Side-chain replacements in a nanobody modelled against D-aminoacyl-tRNA deacylase

The target was the D-aminoacyl-tRNA deacylase of Solibacter usitatus, from a family of enzymes that remove D-amino acids from mischarged tRNAs. The site consisted mainly of β-strands and their adjoining loops, with a small contribution from a helix.

Target sequence: MKLVIQRVSQAHVNVEGTTVGAIRTGLVVLVGISKSDTIKDADYLADKVLGLRIFPDNEGKMNRNVAEAHGAILIISQFTLYGDCRRGRRPSFDAAAAPGEALTLYNYFVDTVRKSPVPVETGTFQATMEVSLVNQGPVTIVIESEERNRK

Starting nanobody (VHH) sequence: EVQLVESGGGVVQPGGSLRLSCAASGFTFSRYIMYWYRQAAGIERELIASIVSDVWTDYVDSVKGRFTISRDNSENTMYLQMNSLRAEDTGLYYCAANVKGQPPSDPKYWGQGTLVTVSS

Computed backbone of the complex, before any changes:
């Protein structure tokens, strides 16, 4: 399971010209789900998102998590995070989970993050989405759940 | 059972104000996009305002600067503050809802409406 996390001053997502999710200060979380992912991968990454200290404190040091910054989280499904560009110019997506399995684990991940008091907004699963954001920093973090399994 | 119940409609003079309320039950209110629609006589319902989150609102041009949509998730209630009312604002005002993160579509849930009459 892969996340691309961006610290934002604002973000929103449109589907067919209509805004379906929006935040101000917070995190945009792009989520890719692989064929081998389980609820353990989702639990690990949900904890990482909520605990990630990338917001400035009063001295400008990145010591605050999203809750401490009074932020919100915009979660967006992004199967193209599993794009394999090692062969040719056209990406392969063979590692990405099938839509049904991906939806189930995506919903579990969203619900797990929602157990916190942090406000959560989402895009529309597998829709054509227009994502608008202002990356504040910039700050972009890539986290993979497979990293926890190397020990 | 899902219920949306509008209130606050009535008769008001041009330039006056009204505040509409929509009490919601039967779903997790914070997970829903909330809408106000209006229907004047002989016209189809039109979307006039929407609220996706506490900080994200949209309006049709005819009500911008005069109407303010808001929500209180702790009270499961949405509001429409209507100021500088005009005769053309007369109509039946509907509360409506769709779950967040779904494709844009007609709202799944509708209230019965509350009548606003602006007359001199």
């Amino acid at each position: 399971m892969k996340l691309v996390i961006q610290r934002v001053s604002q973000a929103h997502v449109n589907v067919e010209g209509t805004t379906v999710g929006a935040i101000r200060t917070g995190l945009v979380v792009l989520v890719g789900i692989s064929k081998s992912d389980t609820i353990k991968d989702a639990d690990y990454l949900a904890d990482k998102v909520l605990g990630l200290r990338i917001f400035p404190d009063n001295e400008g040091k990145m010591n605050r998590n999203v809750a401490e910054a009074h932020g919100a989280i915009l979660i967006i499904s992004q199967f193209t995070l599993y794009g394999d560009c090692r062969r040719g110019r056209r990406p392969s997506f063979d590692a990405a989970a099938a839509p049904g399995e991906a939806l189930t684990l995506y919903n579990y991940f969203v619900d797990t993050v929602r157990k916190s008091p942090v406000p959560v907004e989402t895009g529309t699963f597998q829709a054509t989405m227009e994502v608008s954001l202002v990356n504040q920093g910039p700050v972009t973090i890539v986290i993979e759940s497979e990293e926890r399994n190397r020990k | 059972e899902v219920q949306l119940v509008e209130s606050g409609g009535g008769v008001v003079q041009p330039g006056g104000s009204l505040r509409l309320s929509c009490a919601a039950s039967g779903f997790t209110f914070s997970r829903y996009i909330m809408y106000w629609y209006r229907q004047a006589a002989g016209i189809e319902r039109e979307l006039i305002a929407s609220i996706v989150s506490d900080v994200w609102t949209d309006y049709v041009d005819s009500v911008k600067g005069r109407f303010t949509i808001s929500r209180d998730n702790s009270e499961n209630t949405m509001y429409l503050q209507m100021n500088s009312l005009r005769a053309e604002d007369t109509g039946l005002y509907y509360c409506a809802a769709n779950v967040k993160g779904q494709p844009p579509s007609d709202p799944k849930y509708w209230g019965q409406g509350t009548l606003v009459t602006v007359s001199s």

All structures and outcomes described here were computed, and none was measured in an experiment. Each design was made from the best one so far, the incumbent, and compared with it. Residues are numbered sequentially along each chain, without an antibody numbering scheme.

G101Y, in the nanobody's CDR3 loop, was predicted to weaken binding relative to the starting design. The replacement put a large aromatic ring where there had been no side chain. Neither sequence could be placed reliably on the target, so no contacts could explain the difference, and the starting design remained the incumbent.

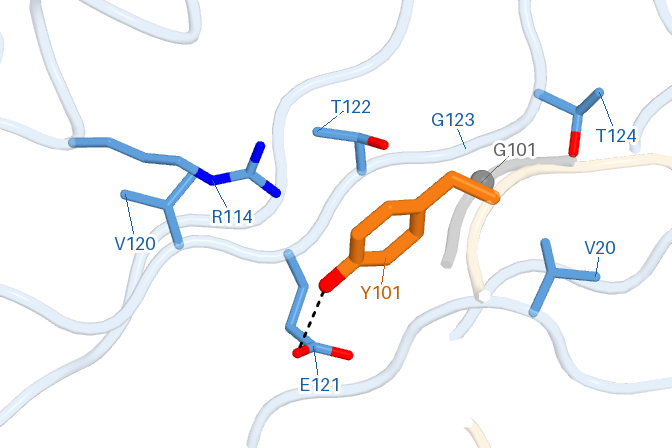
G101Y with target Val20, Arg114 and Val120 to Thr124; in the close-ups the old side chain is gray, the new one orange and the target's residues blue. Each close-up shows one of several predicted models, with close polar atoms joined by dashes; the text counts only contacts that most of the models share.

V55Y, in CDR2, was predicted to strengthen binding and became the incumbent. The nanobody now took up a defined position, with Tyr55 lying against target Ile23 and Arg24 and hydrogen bonding to the backbone of Ala22, Ile23 and Arg24. Tyrosine probably suited this stretch, where a strand gives way to a loop, because it combines a broad packing surface with a hydroxyl that can reach exposed main chain.

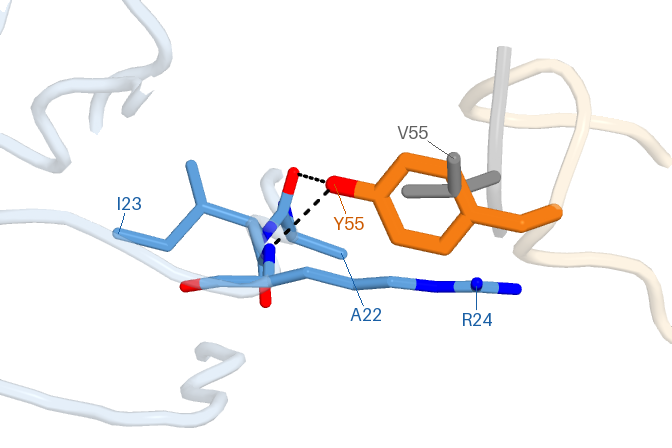
V55Y with target Ala22, Ile23 and Arg24.

Predicted binding weakened with Y55V+D58E, both in CDR2. Tyr55 had engaged target Ala22 to Arg24, whereas Asp58 had lacked a consistent partner, and after the change the nanobody's placement was again uncertain. Loss of the tyrosine was the likelier cause, although this design did not separate the two replacements.

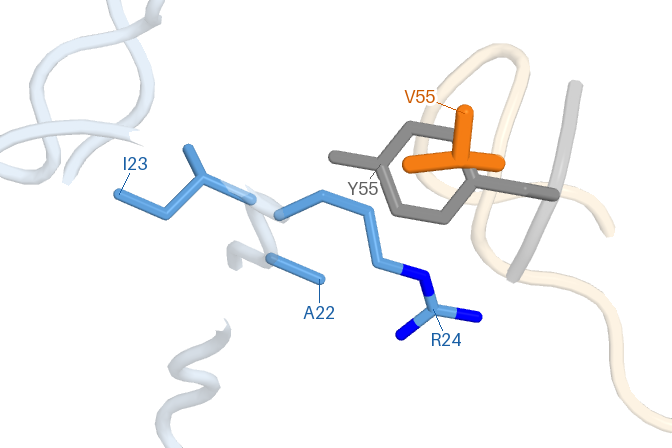
Y55V with target Ala22, Ile23 and Arg24.

I33N+D58E strengthened predicted binding, and both replacements were carried forward. In CDR1, Ile33 had made a nonpolar contact with target Val20, and Asn33 instead hydrogen bonded to that residue's backbone. Glu58, one methylene longer than aspartate, reached target Thr19 and formed a hydrogen bond. Elsewhere, binder Trp56 lost its hydrogen bond to Thr19, and binder Pro103 and Pro104 lost their packing against target Thr124 and Val15, respectively. The new polar contacts may have outweighed these losses, but neither replacement could be credited alone.

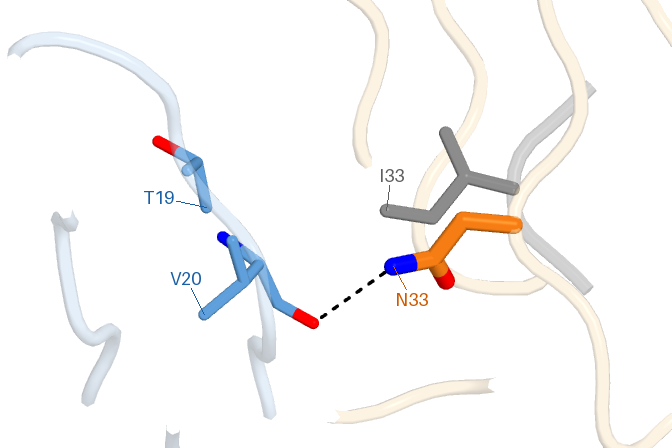
I33N with target Thr19 and Val20.

Y55V, made by itself in this incumbent, was predicted to weaken binding. Val55 still touched target Arg24 and hydrogen bonded to it through its own backbone, but the tyrosine's packing against Ile23 and its bond to the Arg24 backbone were gone. New contacts from binder Ser53 to target Glu121 and from binder Trp56 to Arg24 did not compensate. The comparison isolated the value of Tyr55 and suggested that valine was too short to cover this patch.

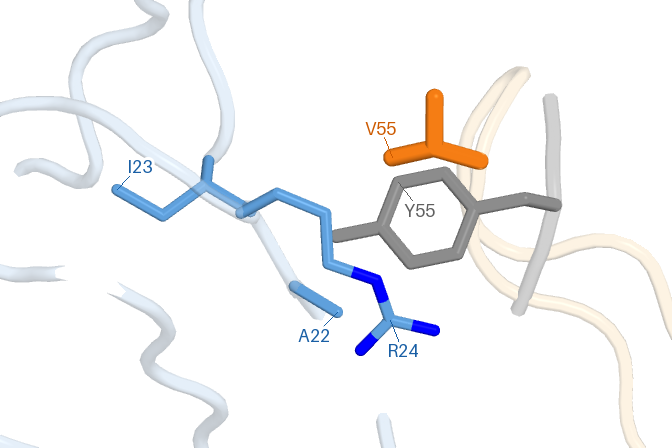
Y55V beside target Ala22, Ile23 and Arg24.

D106S left predicted binding about the same and was not retained. It removed a negative charge from CDR3, but neither aspartate nor serine made a persistent contact with the target from this position.

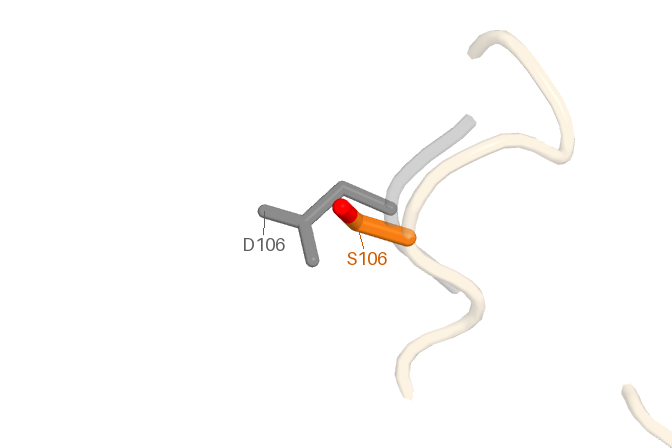
D106S, with no target residue near enough to be drawn.

With G101D, binding was predicted to weaken. The backbone of Gly101 had hydrogen bonded to target Thr124, and Asp101 exchanged that bond for a salt bridge with Arg114 on the target's helix. Binder Asn33, Trp56 and Lys100 gained contacts with target Val20, Thr19 and Thr122, respectively, while binder Pro104 lost its packing against Thr18. The close backbone approach that glycine allows was apparently worth more than a complementary charge pair, and Gly101 stayed.

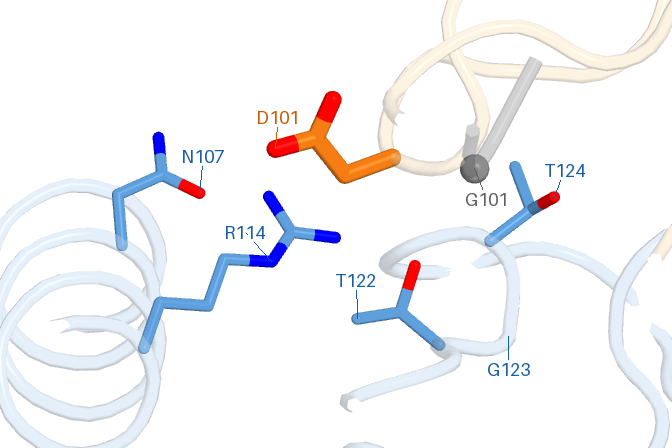
G101D with target Asn107, Arg114 and Thr122 to Thr124.

W56M, in CDR2, made no appreciable difference to predicted binding. The tryptophan had covered target His12, Thr19 and Ala22, and the narrower methionine kept Thr19 and Ala22. Nearby, binder Ser53 and Tyr55 gained packing against target Glu121 and Ala22, but binder Asp54 came close to the like charge of Glu121. Binder Val52 also lost contact with target Gly21, and Tyr55 lost its bond to the Arg24 backbone. These shifts may have roughly cancelled, and the incumbent kept Trp56.

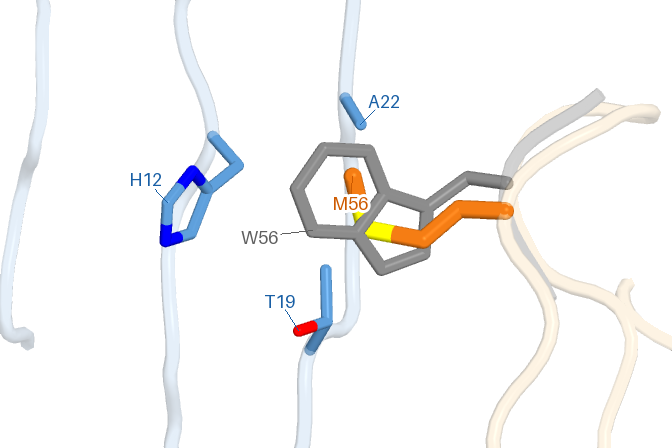
W56M with target His12, Thr19 and Ala22.

P107I was predicted to strengthen binding and gave a new incumbent. The contacts did not explain this, since neither residue at this CDR3 position consistently touched the target. Proline restricts the backbone, so its removal may have let the loop settle more favorably.

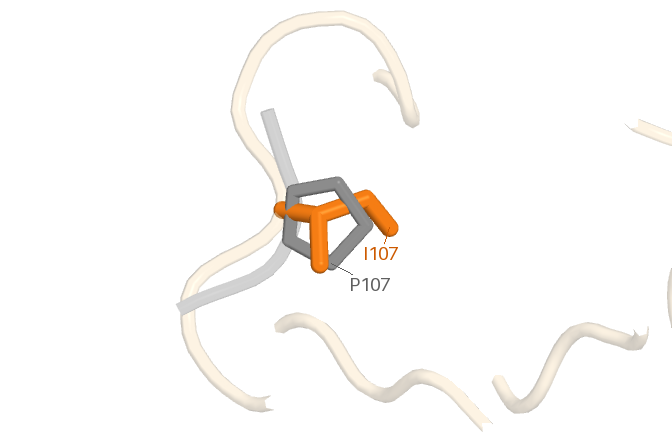
P107I, with no target residue within drawing range.

V52K+Q102S was predicted to weaken binding greatly. Val52, in CDR2, had rested against target Thr19, Val20 and Gly21, whereas Gln102, in CDR3, had only grazed Val20 and Thr124. With both replaced, no dependable binding arrangement emerged. A long, charged lysine would plausibly fit poorly where a compact nonpolar side chain had lain against the strand, though its effect was not isolated.

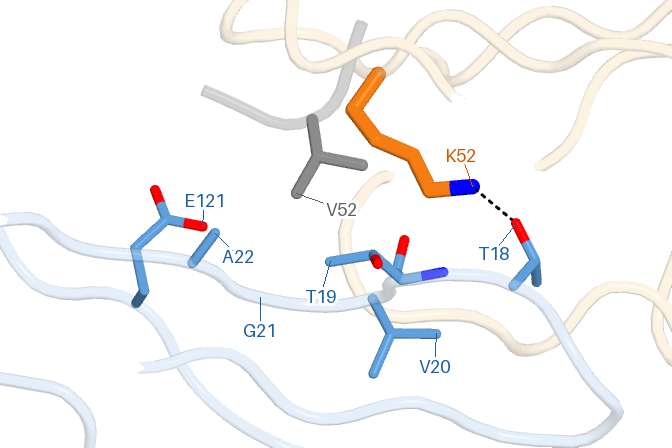
V52K with target Thr18 to Ala22 and Glu121.

G101H weakened predicted binding. Gly101 had formed main-chain to main-chain hydrogen bonds with target Val20 and Thr124. His101 kept the Val20 pairing and a backbone bond to Thr124, though no longer to that residue's main chain, and added packing and hydrogen bonds with target Glu121 and Thr122. Binder Ser53, Tyr55 and Trp56 also gained contacts. However, binder Asn33 lost its bond to the Val20 backbone, and binder Val52 and Lys100 lost their packing against Gly21 and Glu121. As with aspartate, accommodating a side chain here seemed to cost more than its contacts returned.

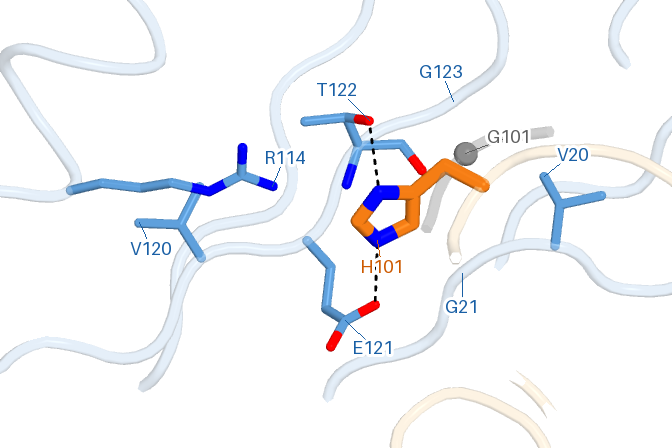
G101H with target Val20, Gly21, Arg114 and Val120 to Gly123.

Predicted binding was essentially unchanged by N33I+W56H, and the incumbent stood. Ile33 traded the asparagine's hydrogen bond to the target Val20 backbone for packing against the same residue. His56 preserved the tryptophan's contacts with target His12, Thr19 and Ala22 and added a hydrogen bond to Thr19, while binder Tyr55 gained one to the Ala22 backbone. Either both positions tolerated these alternatives, or a loss at one offset a gain at the other.

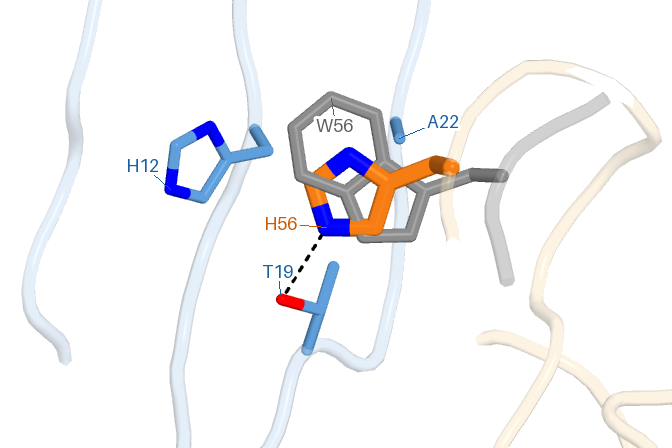
W56H with target His12, Thr19 and Ala22.

E58L was predicted to weaken binding. Leucine's side chain could not reproduce the glutamate's hydrogen bond to target Thr19 and made only marginal contact there. Binder Tyr55 also lost its packing against target Ile23, and binder Gly101 lost hydrogen bonds to Val20 and Thr124. Added contacts from binder Arg31, Trp56 and Pro103 to target Arg114, Thr19 and Thr124 did not make up the difference. The result suggested that a polar side chain able to reach the Thr19 hydroxyl helped to hold the wider interface in place.

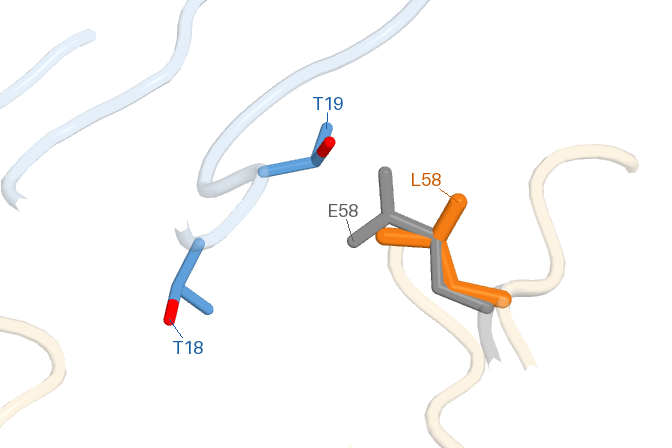
E58L with target Thr18 and Thr19.

A large weakening of binding was predicted for S53W+P103L. Ser53, in CDR2, had sat just within reach of target Ala22 and Glu121, and Pro103, in CDR3, had packed against Val15 and Glu16. The altered nanobody could not be positioned with confidence. Tryptophan may have been too bulky for the space around the serine, or leucine may have disturbed a turn shaped by the proline; the paired change left both possibilities open.

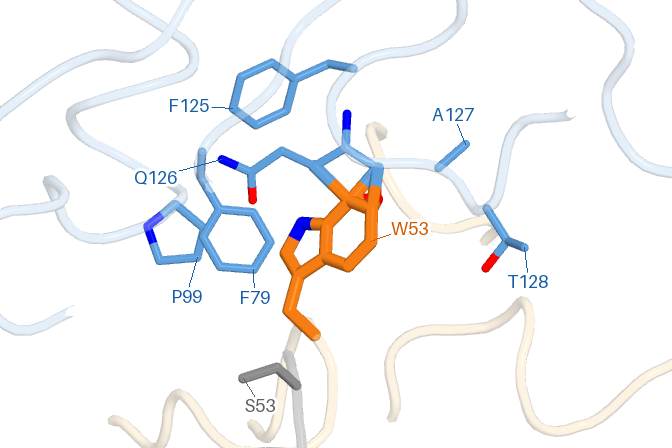
S53W, with the old binder laid onto the new pose, beside target Phe79, Pro99 and Phe125 to Thr128.

Q102T had little effect on predicted binding and was not adopted. In place of the glutamine's glancing contacts, Thr102 hydrogen bonded through its backbone to target Thr124. Binder Arg31 gained a salt bridge with target Asp111, and binder Tyr55 and Trp56 gained contacts with Ala22 and Thr19. In exchange, binder Gly101 lost hydrogen bonds to Val20 and Thr124, and Pro103 lost contact with target Val15. Contacts thus appeared to be redistributed without net benefit.

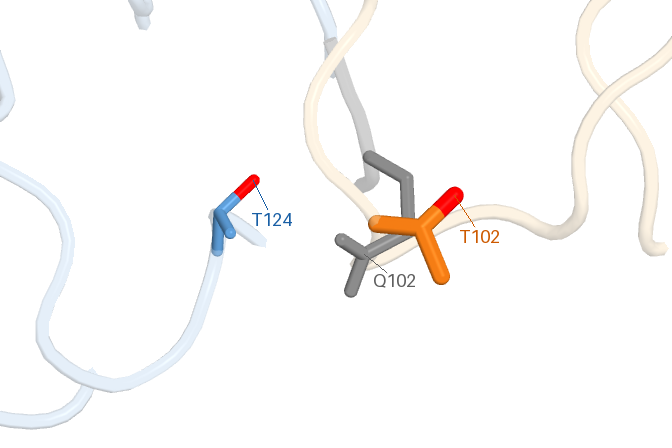
Q102T with target Thr124.

For Q102S, predicted binding was also level with the incumbent, which kept Gln102. Ser102 made the same backbone bond to target Thr124, with the same losses at binder Gly101 and Pro103. Binder Arg31 engaged target Asp111 and Arg114, and Tyr55 bonded to the target's Ala22 backbone. Because Q102S was tolerated alone, V52K was the probable source of the large loss when the two were combined.

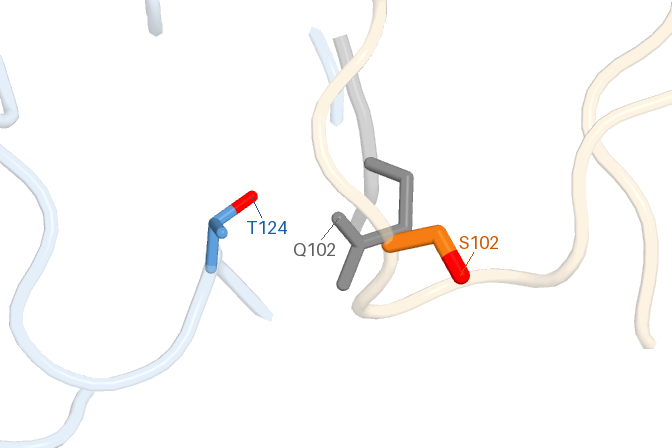
Q102S with target Thr124.

D106S, made now in the incumbent carrying Ile107, was predicted to strengthen binding slightly and was retained. Position 106 still had no lasting target contact with either side chain, but the backbone of binder Lys100 gained a hydrogen bond to target Thr122. The same replacement had been neutral beside Pro107, so the small benefit may have reflected an indirect adjustment of CDR3 that depended on the neighboring residue.

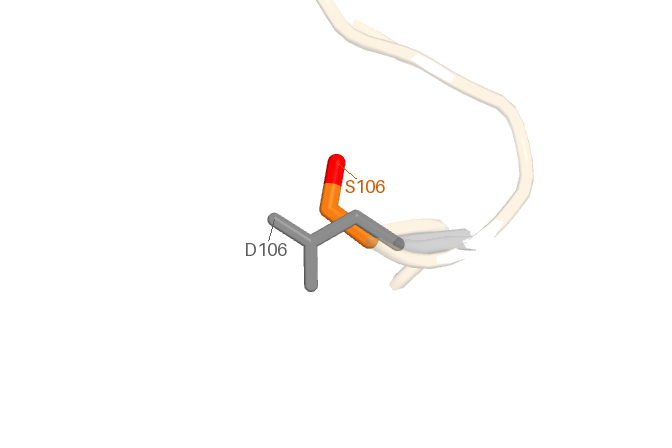
D106S, with no target residue close enough to appear.

The best design overall was therefore I33N+V55Y+D58E+D106S+P107I. It was predicted to bind far more strongly than the starting design, although its interface was modelled with only moderate confidence.

Final nanobody sequence: EVQLVESGGGVVQPGGSLRLSCAASGFTFSRYNMYWYRQAAGIERELIASIVSDYWTEYVDSVKGRFTISRDNSENTMYLQMNSLRAEDTGLYYCAANVKGQPPSSIKYWGQGTLVTVSS

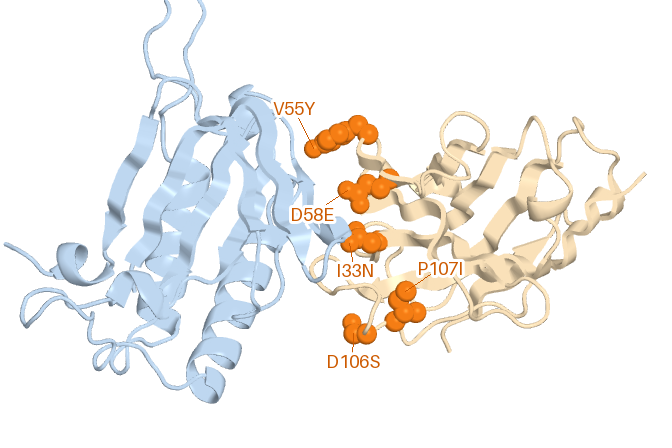
The whole final complex, with the target pale blue, the binder pale orange and the side chains that differ from the start as orange spheres.

Taken together, the predictions favored a binder that followed the target's Thr19 to Arg24 segment closely and hydrogen bonded to its backbone. In CDR2, this meant a tyrosine at position 55 to cover target Ile23 and Arg24, a long polar side chain such as glutamate at 58 to reach Thr19, and probably a compact nonpolar residue at 52 against Thr19 and Gly21. Position 56 was more permissive, with tryptophan, methionine and, in a paired change, histidine all packing against target Thr19 and Ala22. In CDR1, Asn33 bonded to the target's Val20 backbone, although its advantage over isoleucine was not established.

In CDR3, the predictions favored glycine at position 101, where the main chain paired with target Val20 and Thr124. Around it, binder Lys100 formed a salt bridge with target Glu121, Pro103 and Pro104 lay against target Val15, Glu16 and Thr18, and Ser105 hydrogen bonded to Glu16, although none of these binder residues was varied alone. Position 102 accepted glutamine, threonine or serine. Away from direct contact, isoleucine was preferred to proline at 107, with a slight preference for serine beside it at 106. The changes to avoid were valine at 55, leucine at 58, tyrosine, aspartate or histidine at 101 even when new contacts formed, and the pairs that brought lysine to 52 or tryptophan to 53 with leucine at 103.